# Nanobody mutants against an MPN domain-containing protein

The target is a bacterial MPN domain-containing protein.

Target sequence: MQTLFNQITEVKLSYIPAKPDTKNRPTMTSSRQSFETLFNFWDMSQIAYRESFKVMLLNRANRVIGIMNVSEGGQAGTVADPKMILQSALLSHAASIILCHNHPSGNTRPSEADIKLTKKIKEGAGFLDINLLDHIILTPEGNYFSFADDGMI

Starting nanobody, numbered sequentially along the chain: AVQLQASGGGFVQPGGSLRLSCAASGFDIDFYLMGWFRQAPGKEREFVSAIQNSGSYTYYADSVKGRFTISRDNSKNTVYLQMNSLRAEDTATYYCARMTFPLGGKRFSTSNVEVWGQGTQVTVSS

Structure prediction before any mutation:
Amino acid sequence: MQTLFNQITEVKLSYIPAKPDTKNRPTMTSSRQSFETLFNFWDMSQIAYRESFKVMLLNRANRVIGIMNVSEGGQAGTVADPKMILQSALLSHAASIILCHNHPSGNTRPSEADIKLTKKIKEGAGFLDINLLDHIILTPEGNYFSFADDGMI
Amino acid sequence: AVQLQASGGGFVQPGGSLRLSCAASGFDIDFYLMGWFRQAPGKEREFVSAIQNSGSYTYYADSVKGRFTISRDNSKNTVYLQMNSLRAEDTATYYCARMTFPLGGKRFSTSNVEVWGQGTQVTVSS
Repeated sequence: MQTLFNQITEVKLSYIPAKPDTKNRPTMTSSRQSFETLFNFWDMSQIAYRESFKVMLLNRANRVIGIMNVSEGGQAGTVADPKMILQSALLSHAASIILCHNHPSGNTRPSEADIKLTKKIKEGAGFLDINLLDHIILTPEGNYFSFADDGMI
Repeated sequence: AVQLQASGGGFVQPGGSLRLSCAASGFDIDFYLMGWFRQAPGKEREFVSAIQNSGSYTYYADSVKGRFTISRDNSKNTVYLQMNSLRAEDTATYYCARMTFPLGGKRFSTSNVEVWGQGTQVTVSS
């Protein structure tokens, strides 16, 4: 019994960016710019077929660190796991995040589930000193809704 | 300074091949839609090809589909245009561009270009 309890796994955390110089990365200053950047990352072969969910990771200067696929081939399809979103922010050393998902139907209006998820992630991010700046809903036609523009964030 | 430098143009016989390169400086192409336009003498600049930042989706003008292949190497900050089965009507100055995606189902046009590269001449002649 006691010998098993004396074995302790050591865990180390490190952050080694692939491209440490960020001065050439885009700076997010508006919902329109955030939408355009995210839309350029979207897989156009799937944008009209099913929902997927991405998180944009930002440094303290609002420059893009990266964009991560959160719900891609996942279990619920359209449901994004808040744990994965916040893990991506923590592991990338992000100061802020922007959420984005697509509506294949072309309807830009957030669902009740979208609203509840956004509130949950905002609260969780807040406990970790990470700012949720916006949630973008985009469509195959290039229309979008911004939670920030609509006062919902 | 943001710059796009196209290269690899030249003279080629009909049916021949050329590969154009576009080296970007002052920004990371990882985050942008990139593409090619061309301008024949006395004509407007026209869309040739575009490639999404991930490389998973590509776009071609009907006149070049099946003959031209756009690609990107984000680690080299470079976009390529492989041109096969070249024809006399492909003779033009070719421009690399940083682009935005057309909205509302519109076609790619010069209104979608944020940054133009310097052109490289392609001449297809016997």

All structures and outcomes described here are computed predictions, and none has been measured.

## L103T

Changing L103 to threonine in the binder's CDR3 gives a far better predicted binder than the starting design. The start cannot be placed reliably on the target, whereas the mutant settles with T103 just grazing target R32, E141, G142 and N143. A smaller, more polar side chain may make the loop easier to seat in this sequence, but such light contacts do not explain so large a gain. L103T becomes the running best.

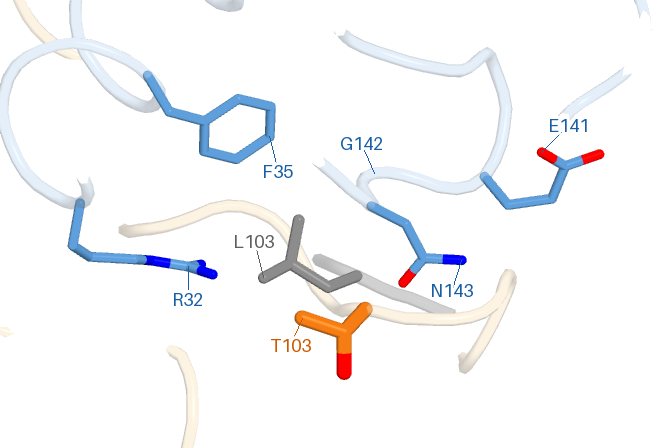
L103T beside target R32, F35, E141, G142 and N143, with the old side chain in gray, the new one in orange and target residues in blue. Dashes in these pictures mark polar contacts in a single prediction; a bond that most other predictions lack is treated as absent in the text.

## L33F

The CDR1 mutant L33F ranks far lower than the running best. L33 makes a backbone hydrogen bond to target N40, and with phenylalanine there is no dependable binding geometry. Phenylalanine has the same backbone groups, so the likely problem is indirect: its rigid ring may disturb the packing that holds them in position. Leucine stays.

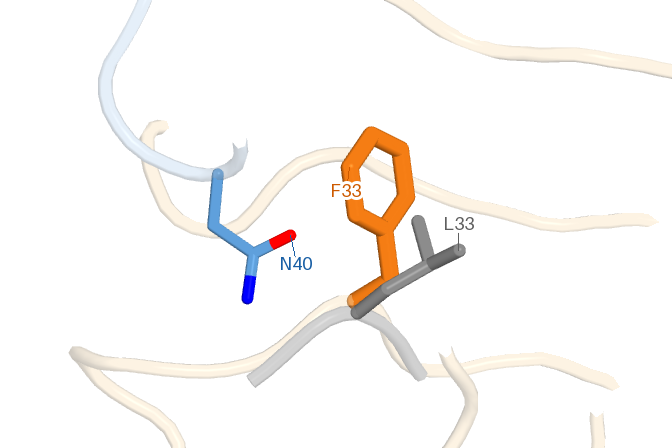
L33F shown with target N40.

## T100A

T100A, in CDR3, is a much poorer predicted binder. The threonine rests against E36 on a target helix, while the alanine mutant has no well-defined placement. Alanine lacks threonine's hydroxyl and branching methyl, which may both remove that packing and loosen the loop. The change is dropped.

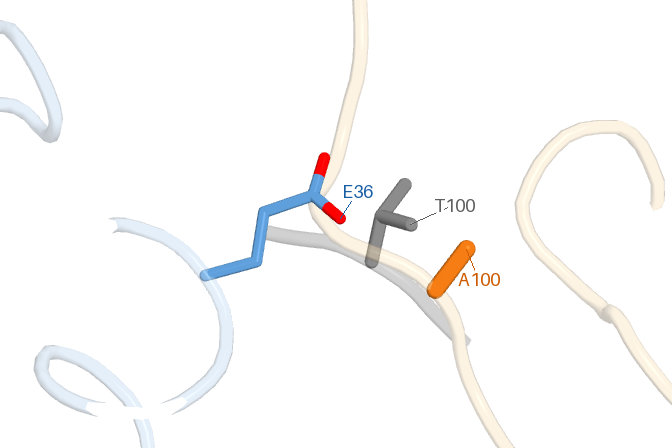
T100A shown with target E36.

## Y57F

With Y57F in CDR2, the design ranks far lower. Y57 lies against target M44, and removing its hydroxyl leaves the complex uncertain. Phenylalanine should also suit a methionine neighbor, so this contact alone does not account for the result. The running best still carries only L103T.

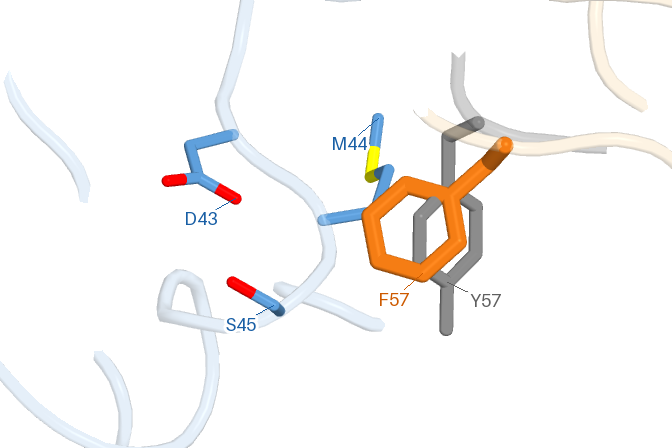
Y57F near target D43, M44 and S45.

## S54G

S54G, also in CDR2, ranks higher. The serine only brushes target N40, F41 and W42, and the glycine has no consistent target contact in this mutant. No new contact explains the gain, though glycine permits backbone angles that are difficult for other residues and may let the loop turn more easily. S54G joins L103T in the running best.

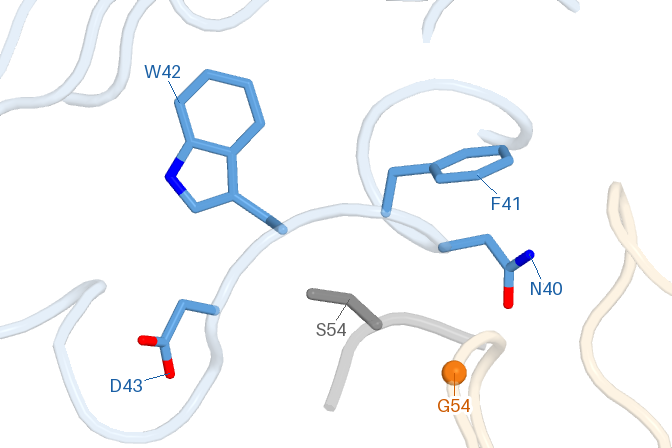
S54G near target N40, F41, W42 and D43.

## G104Q

The CDR3 change G104Q yields a far poorer predicted binder. The G104 backbone hydrogen-bonds to the backbone of target E141 and also to target N143. Glutamine merely skims these residues, and binder G105 loses its own backbone bond to E141. The long side chain may have too little room where the chains approach each other. It is not kept.

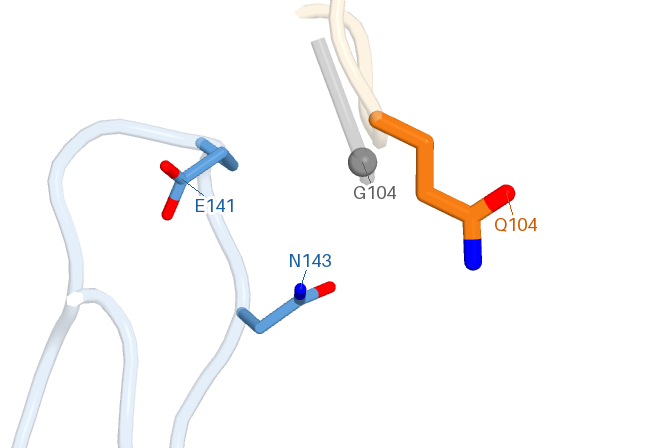
G104Q with target E141 and N143.

## N53D

N53D, in CDR2, ranks much lower than the running best. N53 hydrogen-bonds through its backbone to target N40 and leans on target F41, but the aspartate mutant finds no reliable position. Since the side chains are nearly the same shape, the cost plausibly comes from placing a charge beside an aromatic ring or from losing the amide's hydrogen-bond donor. Asparagine stays.

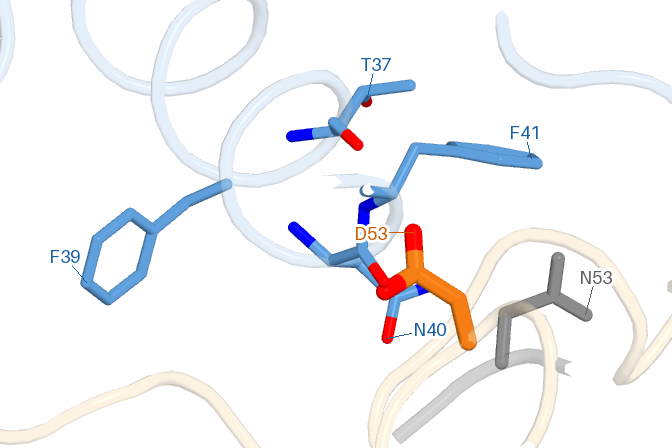
The N53D mutant laid onto the earlier design's pose, with target T37, F39, N40 and F41.

## L33K

Putting lysine at binder position 33 makes a far poorer predicted binder. The arrangement in which the L33 backbone bonds to target N40 gives way to an uncertain one. With both an aromatic and a flexible, charged replacement faring badly, leucine's branched, nonpolar shape seems important for supporting this part of CDR1. The running best is unchanged.

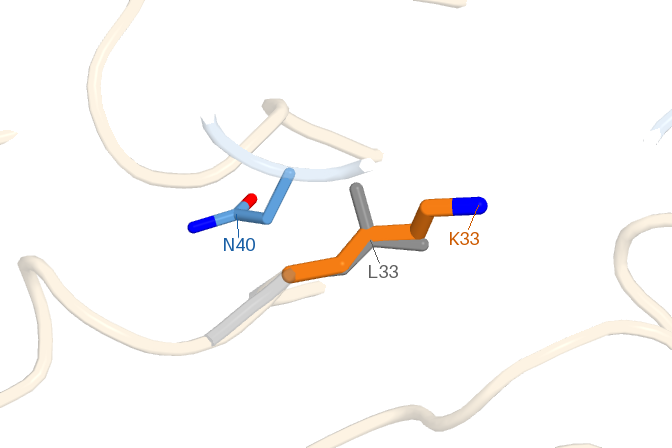
The L33K mutant laid onto the earlier design's pose, with target N40.

## N53I

The N53I mutant ranks far lower. Where asparagine engages target N40 and F41, isoleucine gives no trustworthy complex. Isoleucine is neutral, so charge cannot be the whole explanation at this position. Both replacements remove the side-chain amide, which may help shape CDR2, and N53 is retained.

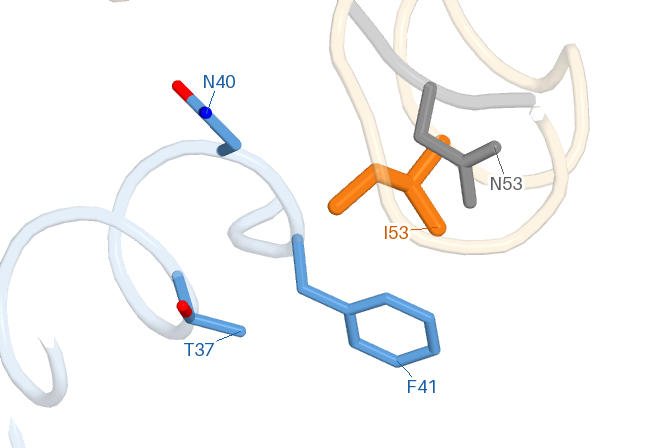
N53I with target T37, N40 and F41.

## T103W

T103W is a poorer predicted binder than the running best. In place of threonine's glancing contacts, tryptophan presses against target R32, F35, E36 and G142. Meanwhile binder F101 loses its backbone hydrogen bonds to target R32 and E36. The large ring appears to gain its packing by displacing a neighboring part of CDR3, and the change is set aside.

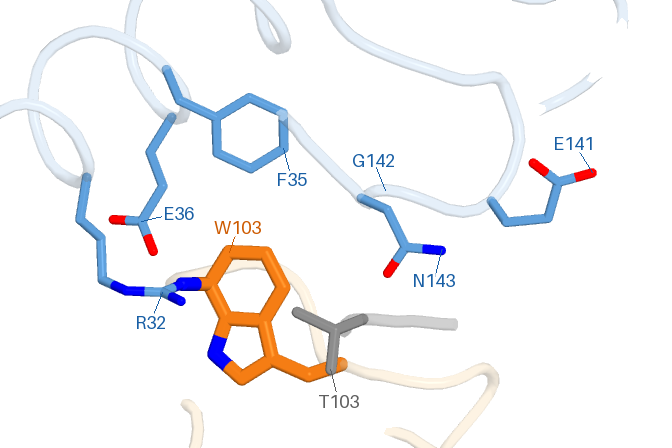
T103W among target R32, F35, E36, E141, G142 and N143.

## D28Y

In CDR1, D28Y produces a better predicted binder. Aspartate contacts target N24 through packing and a bond between their backbones. Tyrosine keeps both, extends across target K19, D21 and R25, and hydrogen-bonds to the D21 backbone. Elsewhere, binder framework residue N74 gains a backbone hydrogen bond to target K19, while binder F31 loses its contact with target R25.

The gain could reflect broader packing, the removal of a negative charge near target D21, or both. D28Y is carried forward with S54G and L103T.

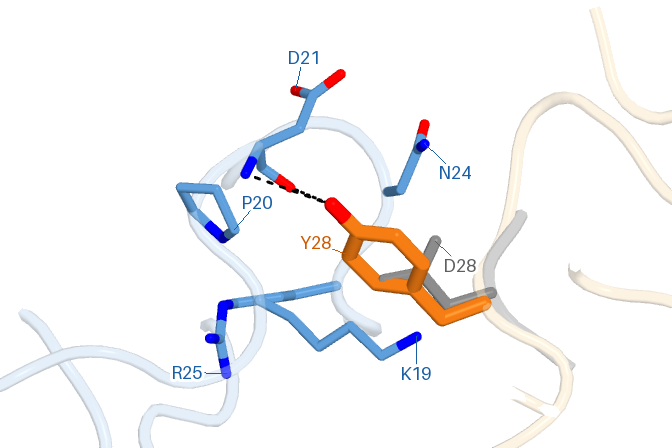
D28Y beside target K19, P20, D21, N24 and R25.

## T103L

T103L restores the starting residue and ranks about level with the running best. Threonine now only grazes target R32 and E141. Leucine sits against target R32 and F35, but binder F101 loses its backbone bond to R32, and these effects may cancel. Threonine's earlier advantage thus seems to depend on context, perhaps because G54 and Y28 now help settle the binder. T103 stays.

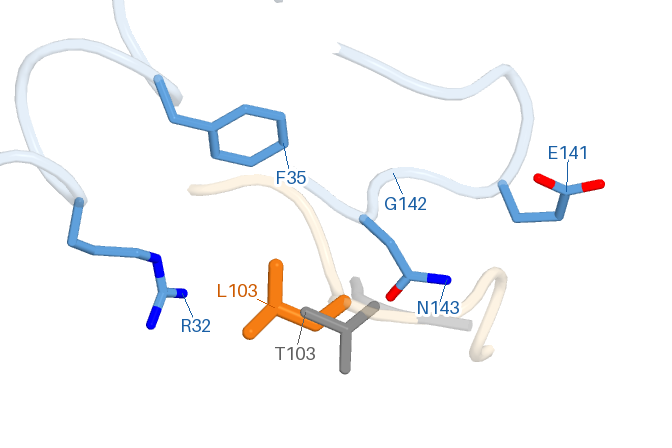
T103L beside target R32, F35, E141, G142 and N143.

## G104A

The G104A mutant ranks higher. Glycine's backbone bond with target E141 is replaced by alanine packing against that residue, and binder G105 also loses its bond to E141. G104Q loses these bonds too, so their loss alone does not decide the outcome. A methyl group probably fits snugly where glutamine cannot. G104A enters the running best.

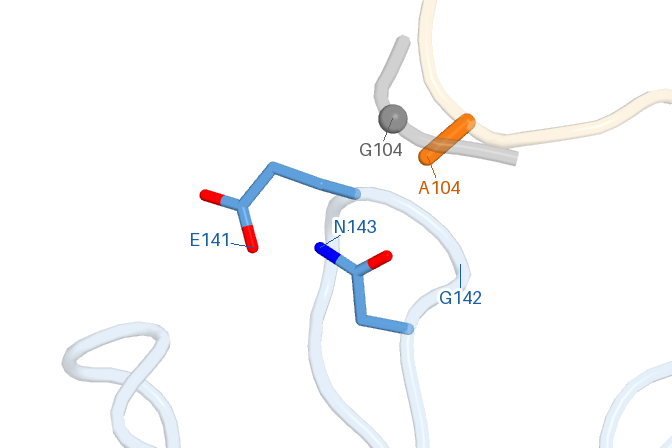
G104A with target E141, G142 and N143.

## Y28V

Y28V leaves the ranking about unchanged. Valine keeps the bond to the target N24 backbone but gives up tyrosine's packing along target K19, D21, N24 and R25 and its hydrogen bond to D21. This suggests that D28Y owes more to removing aspartate than to adding an aromatic ring. The running best keeps Y28.

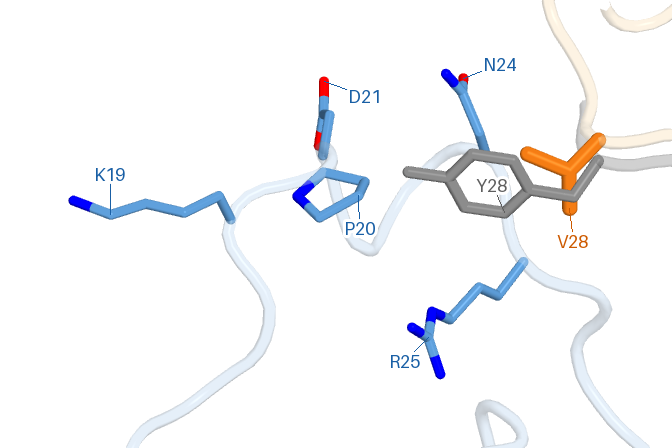
Y28V beside target K19, P20, D21, N24 and R25.

## G26D

G26D, in CDR1, is neither a better nor a poorer predicted binder. Glycine lightly touches target K23 and N24, and aspartate just reaches N24. The position seems peripheral enough to accept a charge without benefiting from it. G26 is retained.

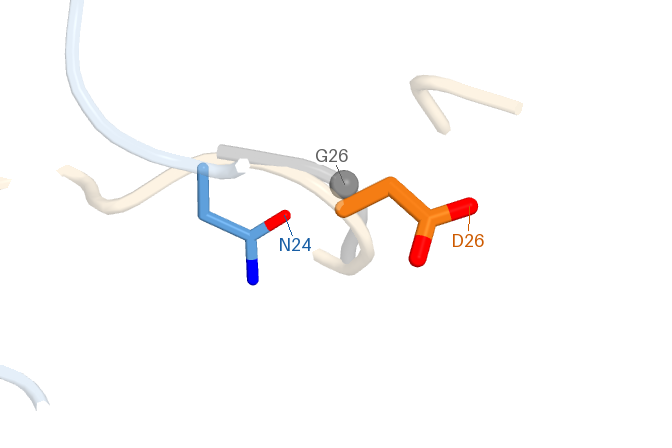
G26D shown with target N24.

## Y59V

With Y59V in CDR2, the design ranks lower. Tyrosine makes only slight contact with target M44, and valine makes no lasting contact. The effects spread, however: binder Q52 stops packing against M44, and binder Y28 exchanges its target K19 packing and N24 backbone bond for hydrogen bonds to target D21, T22 and K23. Y59 may help orient the binder more than its own contact suggests, and it stays.

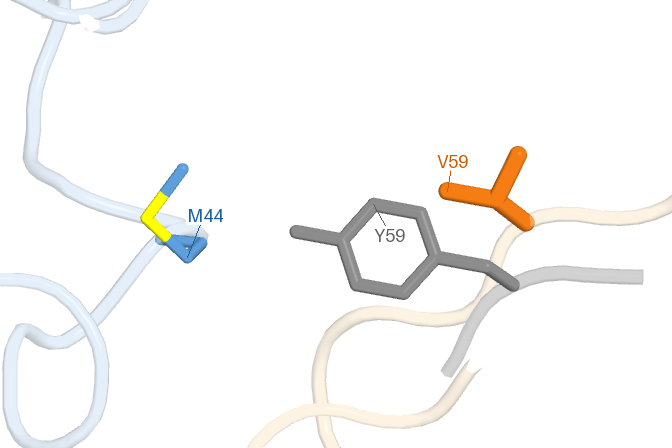
Y59V shown with target M44.

## F31L

The CDR1 change F31L gives a poorer predicted binder. Phenylalanine nestles against the nonpolar target residues P26, F41 and V64. Leucine keeps P26 and F41 and picks up target R25, but no longer reaches V64. Binder Y28 also loses its backbone bond with target N24 and its R25 packing, and binder F101 loses its backbone bond to target E36. The smaller side chain probably fills this patch less well and lets the binder shift. The change is dropped.

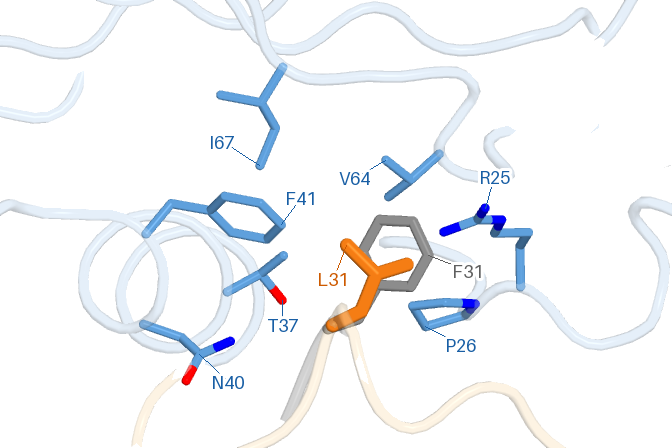
F31L among target R25, P26, T37, N40, F41, V64 and I67.

## D28Y, S54G, L103T and G104A together

The best design overall carries D28Y, S54G, L103T and G104A. It is a far better predicted binder than the start, and its interface is modelled with confidence.

Final sequence: AVQLQASGGGFVQPGGSLRLSCAASGFYIDFYLMGWFRQAPGKEREFVSAIQNGGSYTYYADSVKGRFTISRDNSKNTVYLQMNSLRAEDTATYYCARMTFPTAGKRFSTSNVEVWGQGTQVTVSS

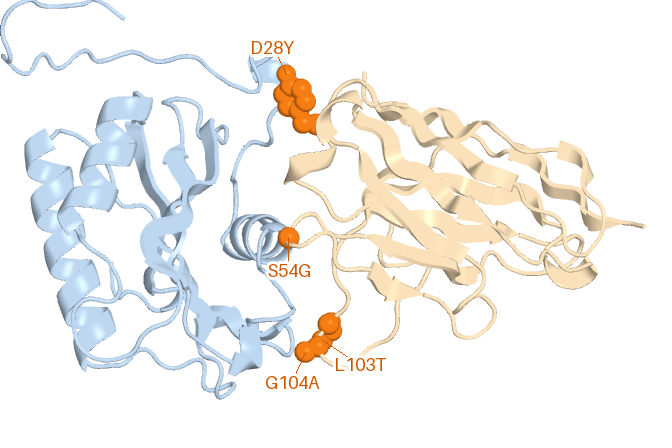
The whole final complex, with the target in pale blue, the binder in pale orange and the side chains that differ from the start as orange spheres.

## What the predictions favor against this target

The predictions favor a binder that brings its backbone close to the helical target residues R32, E36 and N40. In the final design, binder D30, L33, N53 and G54 make backbone hydrogen bonds to N40. Binder F101 does the same with R32 and E36 while lying against target E36, F39 and N40. Side chains matter even where the bond comes from the backbone: position 33 prefers leucine to phenylalanine or lysine, 53 prefers asparagine to aspartate or isoleucine, and 54 prefers glycine to serine.

Around this center, the favored binder has phenylalanine at 31 for the target's P26, F41 and V64 patch, threonine at 100 against target E36, and tyrosines at 57 and 59 near target M44. Each trimming of these side chains lowers the rank. Binder Q52 bonds to the backbone of target F39 and W42, and binder D30 forms a salt bridge with target K19, but like F101 they are untested by mutation.

Near target E141, binder position 104 does best with alanine, and glutamine is to be avoided. Position 103 takes threonine, or leucine once Y28 and G54 are present, but disfavors bulky tryptophan. Near target N24, binder position 28 accepts tyrosine or valine, with aspartate less favored, and 26 tolerates glycine or aspartate. Overall, the predictions favor side chains that fit while leaving the central hydrogen bonds in place, and extra contact alone does not ensure a higher rank.